User: An exposed leucine sits on a strand of my target, the PX domain of human neutrophil cytosol factor 1. How does this nanobody meet it?

Target: TFIRHIALLGFEKRFVPSQHYVYMFLVKWQDLSEKVVYRRFTEIYEFHKTLKEMFPIEAGAINPENRIIPHLPAPKWFDGQRAAENRQGTLTEYCSTLMSLPTKISRCPHLLDFFKVRPDDL

Starting nanobody: QWQLVESGGGLVQAGGSLRLSCTASGFTVSTHAMGWYRQTAGNEREWVAFILPSGRTSYADSVKGRFTISRDNAKNTVYLQMNSLKPEDTAVYYCAALRRSTGEFSWGQGTPVTVSS

Predicted complex (target, then binder):
């Protein structure tokens, strides 16, 4: 199983357990099924950190010139609607770049699991 | 129970415009993610545009700047305004609604659009 395409549809405001924002991703899978998942930026950033730990050469940890994993700025202590708006372009490019990476990264279990439908997405 | 009925398709010359409509019943368009897909013969359906409950919109790269998705909540209707049409836009256009409780899309029956050169 692998992902064919990830598109950022936008973001939504949530209020439970407290006010925050989630990003909506349209994920097209190998079997052509399309699913929508919702992720907070902090989750996306933690996913990003783990991905870099799994592929240190491609993250540029050994030699910065070898980096192919895209950059993702860390979340700030306070994040509002303006931050969510500003991140849409970054996340769109980020996901597009992830899908173009070598299959050892773009099809790795960690990436696939991150984009699978969760009970909270329903 | 949920129904989506598309209309407004037809034949148009390249450079022209069409507006597609999708009238929903069984649910309220303003509280659901709504979108348009298109499909050419022998190919998979492809995403074109989405409008979220918040009113935020998103578009496939191939249509950005030419197509606009919108809605009229009083009429429970979603629109796709298609400008500067190209022969490559020829397809059957489908309205889609995300049923969040199941994660499945509900689809209309489609409205054909032909763009002649």
């Amino acid at each position: 199983t692998f992902i064919r395409h990830i598109a950022l549809l936008g973001f939504e405001k949530r209020f439970v357990p407290s006010q925050h924002y989630v990003y909506m991703f349209l994920v097209k899978w190998q079997d052509l099924s399309e699913k929508v998942v919702y992720r907070r930026f902090t989750e996306i950033y933690e996913f990003h950190k783990t991905l870099k730990e799994m592929f240190p050469i491609e993250a540029g940890a050994i030699n910065p010139e070898n980096r192919i994993i895209p950059h993702l700025p860390a979340p700030k202590w306070f994040d509002g609607q303006r931050a969510a708006e500003n991140r849409q372009g970054t996340l769109t490019e980020y996901c597009s770049t992830l899908m173009s990476l070598p299959t050892k990264i773009s099809r790795c279990p960690h990436l696939l699991d991150f984009f699978k439908v969760r009970p909270d997405d329903l | 129970q949920w129904q989506l009925v598309e209309s407004g398709g037809g034949l148009v010359q390249a450079g022209g415009s069409l507006r597609l409509s999708c009238t929903a019943s069984g649910f309220t368009v303003s509280t659901h993610a709504m979108g348009w897909y298109r499909q050419t013969a022998g190919n998979e359906r492809e995403w074109v545009a989405f409008i979220l409950p918040s009113g935020r919109t998103s578009y496939a790269d191939s249509v950005k700047g030419r197509f606009t998705i919108s809605r009229d909540n009083a009429k429970n209707t979603v629109y796709l305004q298609m400008n500067s049409l190209k022969p490559e836009d020829t397809a059957v256009y489908y309205c889609a609604a995300l049923r969040r409780s199941t994660g499945e899309f509900s689809w209309g029956q489609g409205t054909p659009v032909t763009v002649s050169s």

Reply: That leucine, target L9, lies against binder W47, F50, L52 and S58, while CDR3 reaches toward target K35, V36 and the domain's tail. Numbering is sequential along each chain. Every structure and outcome here is computed rather than measured. Each trial edits the best binder so far, called the template.

User: Do V29F, S58N and G103A, written V29->F, S58->N and G103->A, make the binder stickier?

Reply: Yes, it is predicted to be stickier, and becomes the template. In CDR3, G103 only grazed the target, whereas alanine rests against target K35 and V117 and forms a backbone hydrogen bond with V36. In CDR2, N58 shifts a hydrogen bond from the backbone of target L9 to L8. Position 29 in CDR1 makes no lasting contact. No edit can be credited alone.

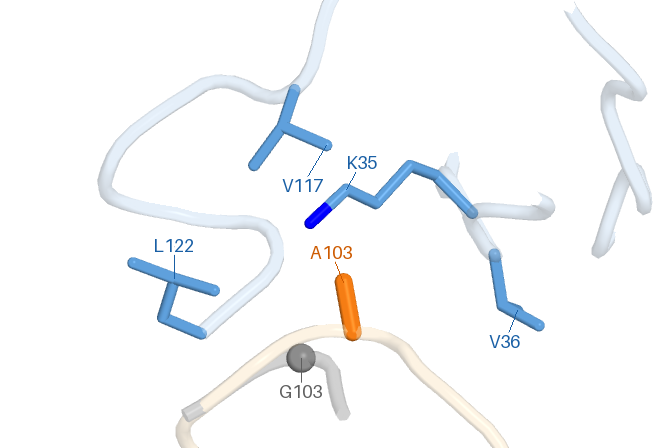
G103->A near target K35, V36, V117 and L122, with the old side chain gray, the new one orange and target residues blue. Throughout, dashed lines are the polar contacts of just the one model drawn; the text goes by what most predictions agree on, which may be fewer bonds.

User: What is the impact of F50->M and N58->L on binding strength?

Reply: Predicted strength drops sharply, so the template stays. These CDR2 edits remove a ring covering target L9 and M24 and an amide bonded to the target backbone. Either loss could matter, but the variant cannot be placed reliably, so its contacts are unknown.

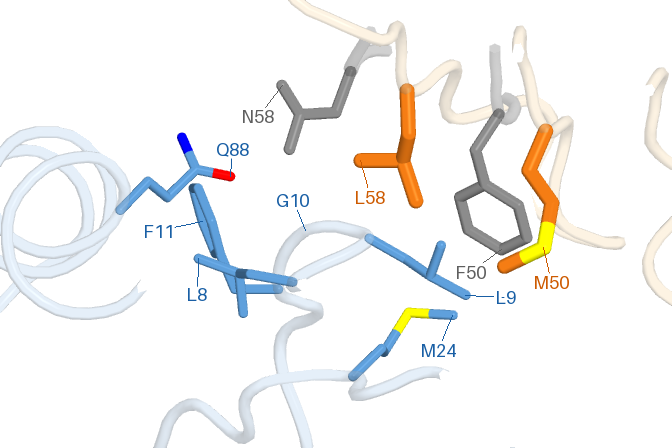
F50->M and N58->L beside target L8, L9, M24 and Q88.

User: Does L98->F show enhanced affinity over the template?

Reply: No, predicted affinity is greatly diminished. Either CDR3 side chain touches target V36, but with phenylalanine, binder W47 loses target A7 and L26, and binder R45 loses its backbone bond to target K28. The larger ring may displace the framework, a cost that new hydrogen bonds elsewhere apparently do not repay.

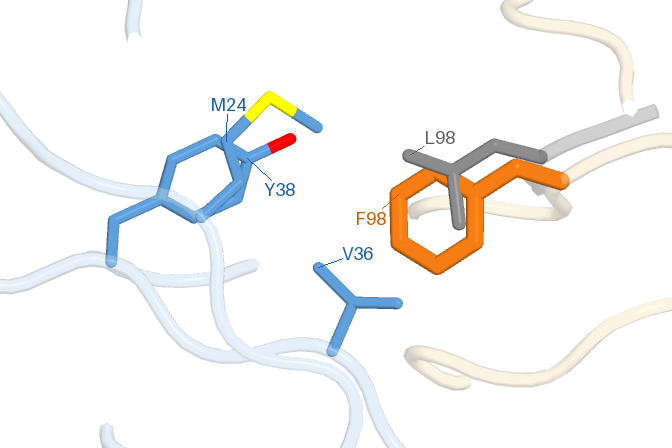
L98->F beside target M24, V36 and Y38.

User: What's the effect of T102->I?

Reply: Positive, by prediction, and the edit is kept. This CDR3 position bonds to target K35 through its backbone with either side chain. Binder R100 gains a hydrogen bond to the backbone of target D120, so isoleucine may help indirectly by shaping the loop.

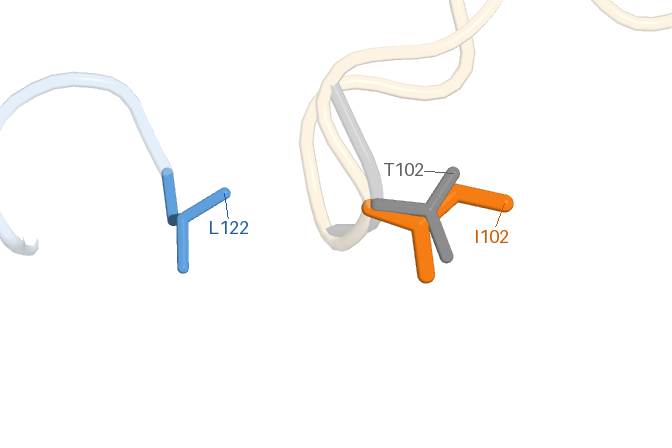
T102->I near target L122.

User: Do R56->T and S101->F make it stickier?

Reply: No, it is modelled as less sticky. In CDR2, R56 lies against target F11 and forms a salt bridge with E85, and the shorter threonine keeps neither contact. Position 101 in CDR3 only brushes target L122 before and after. Losing arginine is the likelier cause, though this trial does not separate the edits.

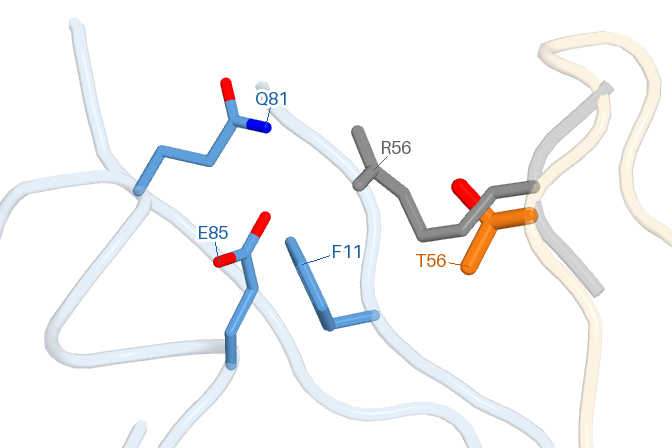
R56->T near target F11, Q81 and E85.

User: How do F50->Y and A103->F affect binding strength?

Reply: Computed strength falls steeply, and no dependable arrangement emerges. Tyrosine adds a hydroxyl where F50 meets the nonpolar target L9 and M24. Phenylalanine adds bulk where A103 sits backbone to backbone with target V36. Either could plausibly spoil the fit.

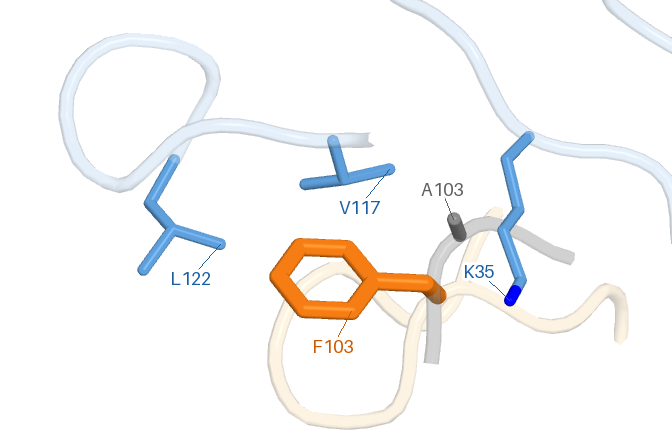
A103->F near target K35, V117 and L122, with the old binder laid onto the new pose.

User: Does E104->D enhance affinity?

Reply: No, predicted affinity is diminished. In CDR3, E104 lies along target K35 and forms a salt bridge with it. Aspartate keeps the charge but is a carbon shorter and only skims target E34 and K35. It may leave a negative charge near the acidic E34 with no good partner.

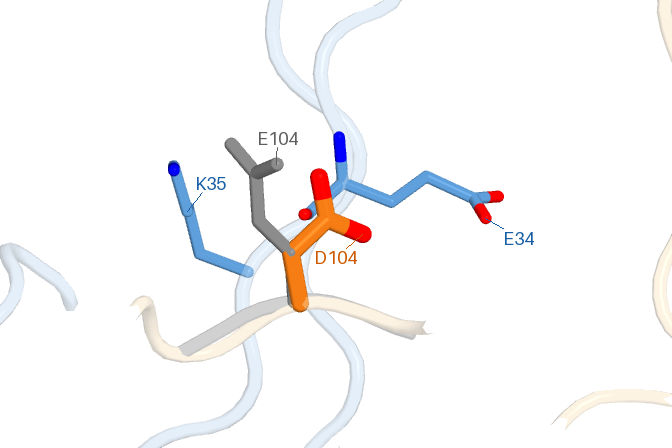
E104->D beside target E34 and K35.

User: What does P53->V do to binding?

Reply: Neutral, as predicted, so the template keeps proline. Neither residue at this CDR2 position holds onto the target. Elsewhere, binder R56 and R100 gain polar contacts while binder R45 and W47 lose contacts, changes that may offset each other.

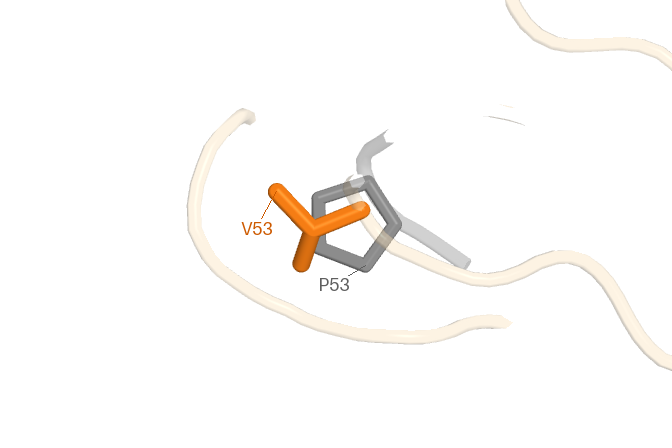
P53->V, with no target residue close enough to draw.

User: Is the binder stickier with F29->I, I102->T and F105->L?

Reply: No, it is expected to be less sticky. Position 29 still has no lasting contact, and T102 keeps the backbone bond to target K35, though it undoes an earlier gain. In CDR3, F105 spans target L9, L26 and V36, while leucine misses L9. Binder Y37 and R45 also lose hydrogen bonds. The blame cannot be assigned from this trial.

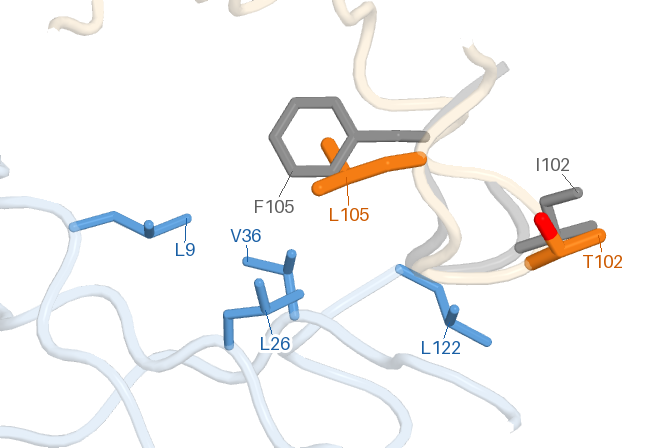
F105->L and I102->T near target L9, L26, V36 and L122.

User: What is the impact of F105->L alone?

Reply: Predicted binding strength decreases. Leucine gives up the ring's contacts and merely grazes target L26 and E34. Binder Y37 and R45 again lose their bonds to target E34 and K28, suggesting that the broad ring both covers the nonpolar patch and helps seat the framework.

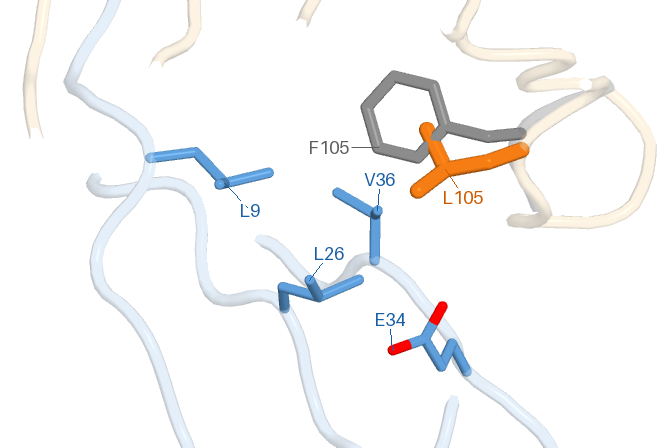
F105->L beside target L9, L26, E34 and V36.

User: Does the S54->D variant show enhanced affinity?

Reply: Yes, computed affinity is enhanced, and this becomes the template. Neither serine nor aspartate at this CDR2 position contacts the target steadily. Nearby, binder R56 trades its salt bridge with target E85 for a hydrogen bond to the backbone of F11, and binder R100 pairs with target E12. The benefit seems indirect.

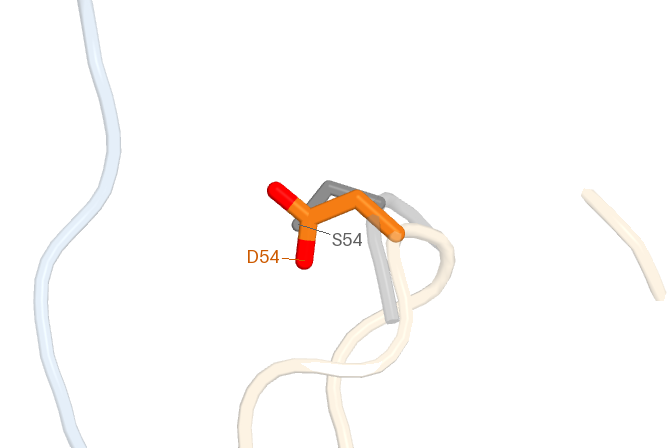
S54->D, with no target residue near enough to show.

User: What's the effect of L52->F?

Reply: Negative, in the prediction. In CDR2, L52 touches target M24, and phenylalanine also reaches L9, G10 and F11. Binder F105, however, loses target V36. Wider contact at one spot may come at the expense of the fit elsewhere.

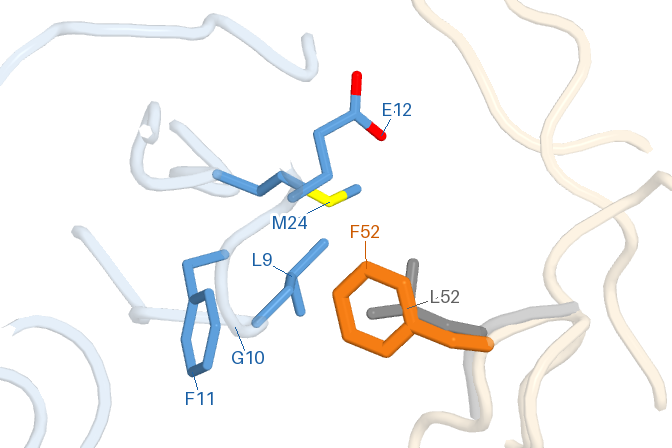
L52->F beside target L9, G10, F11 and M24.

User: Do N58->W and S101->F make the binder stickier?

Reply: No, it is predicted to be far less sticky, with no trustworthy placement. N58 bonds to the backbone of target L8 and touches L9, while S101 only skims target L122. Tryptophan may be too bulky for the asparagine's niche, but neither edit is tested alone.

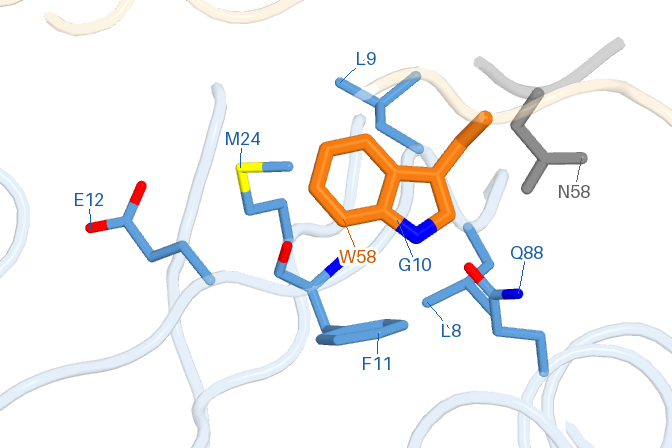
N58->W near target L8, L9, M24 and Q88.

User: How does R56->V change binding strength?

Reply: Modelled strength decreases. Arginine lies against target F11 and bonds to its backbone, whereas valine hardly reaches it and has no side-chain donor. This agrees with the threonine trial and suggests that the position needs length and hydrogen bonding.

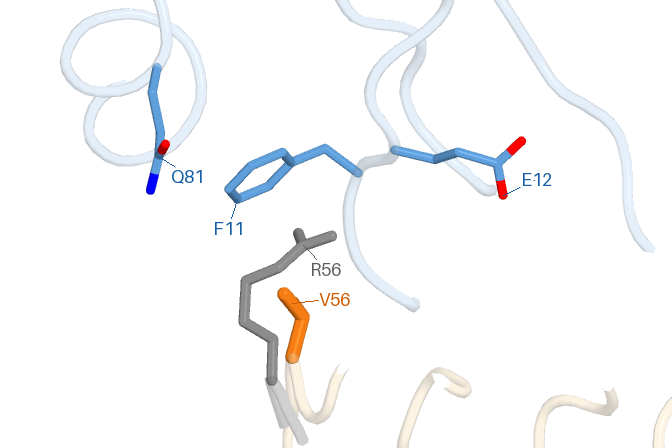
R56->V near target F11, E12 and Q81.

User: Do S30->R and A33->G enhance affinity over the template?

Reply: Yes, predicted affinity is enhanced, and both are carried forward. Neither CDR1 position has a stable target contact before or after. Binder N58 moves its backbone partner from target L8 to L9 and adds a bond to Q88, while binder F105 loses target V36. These shifts do not clearly explain the gain.

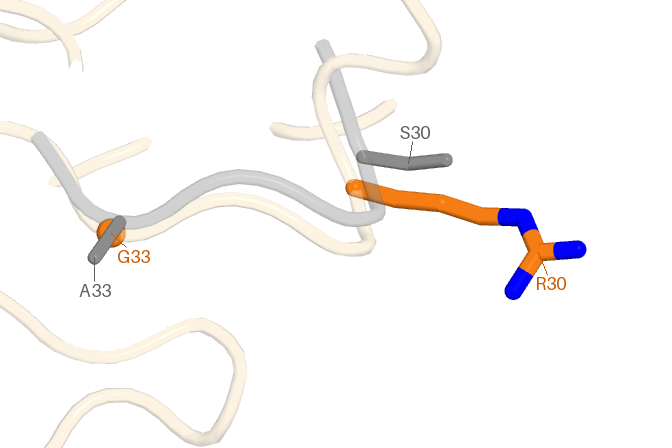
S30->R and A33->G, with no target residue within drawing range.

User: What's the effect of P53->V on this template?

Reply: Neutral again, by prediction, so proline stays. The position remains out of contact. Binder F105 regains target V36, while binder D61 comes near the similarly charged target E93.

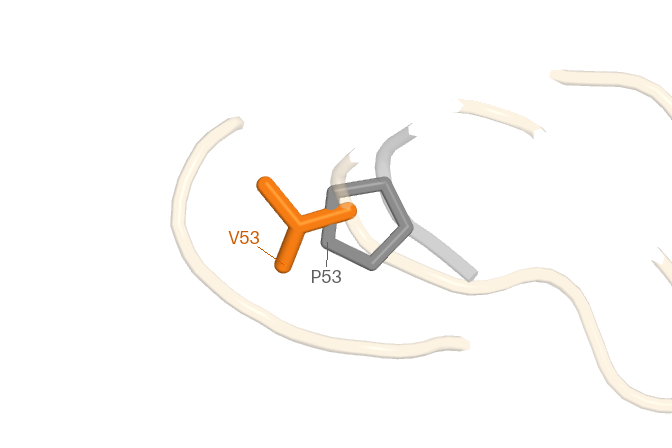
P53->V, with no target residue close enough to appear.

User: Does E104->N make it stickier?

Reply: No, it is computed to be about equally sticky, and glutamate stays. The salt bridge with target K35 disappears, but asparagine bonds to the backbone of target E34. The bridge therefore seems replaceable: a neutral amide finds another partner where the similarly sized aspartate does not.

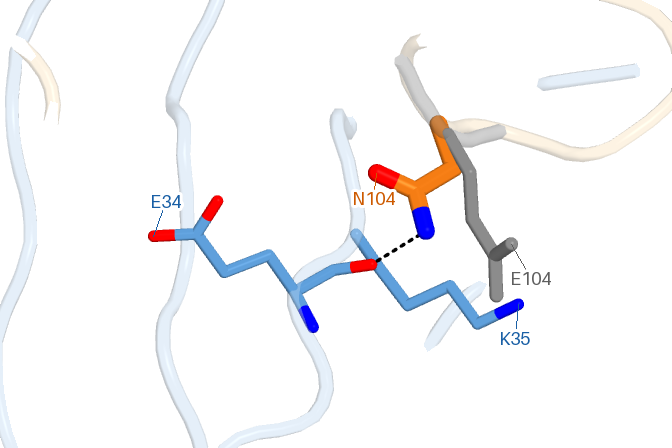
E104->N beside target E34 and K35.

User: Which design is best overall?

Reply: The one carrying V29->F, S30->R, A33->G, S54->D, S58->N, T102->I and G103->A. It is predicted to bind far better than the start, and its interface is modelled with confidence.

Final nanobody: QWQLVESGGGLVQAGGSLRLSCTASGFTFRTHGMGWYRQTAGNEREWVAFILPDGRTNYADSVKGRFTISRDNAKNTVYLQMNSLKPEDTAVYYCAALRRSIAEFSWGQGTPVTVSS

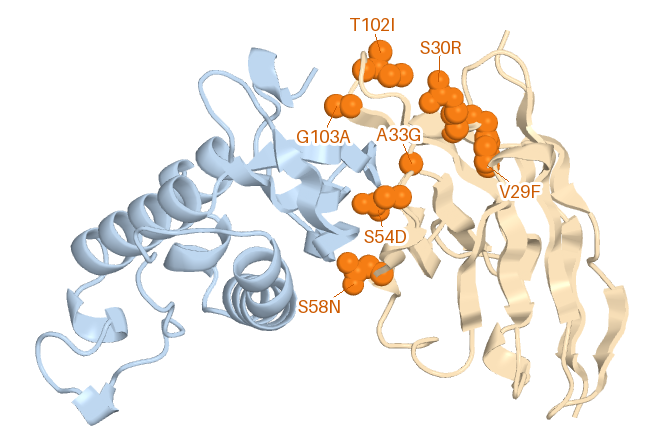
The final complex, with the target pale blue, the binder pale orange and side chains that differ from the start as orange spheres.

User: What does this target want from a binder?

Reply: The predictions favor nonpolar cover over target L9, M24, L26 and V36, supplied by aromatic binder W47, F50 and F105 and by leucines at 52 and 98. Around that patch, framework Y37, E44 and R45 make polar contacts with target E34, R4 and K28, and binder R100 reaches target E12 and the tail, although these positions and W47 are never edited.

They also favor hydrogen bonds to the target's backbone, from a long arginine at binder position 56, a compact amide at 58 and the main chain of a small residue at 103. Position 104 accepts glutamate or asparagine, and I102 and D54 appear to help indirectly.

They disfavor phenylalanine at binder 52 or 98, leucine at 105, short side chains at 56 and aspartate at 104. Replacing F50, or putting large nonpolar residues at 58 or 103, also looks risky, though that evidence comes only from paired edits.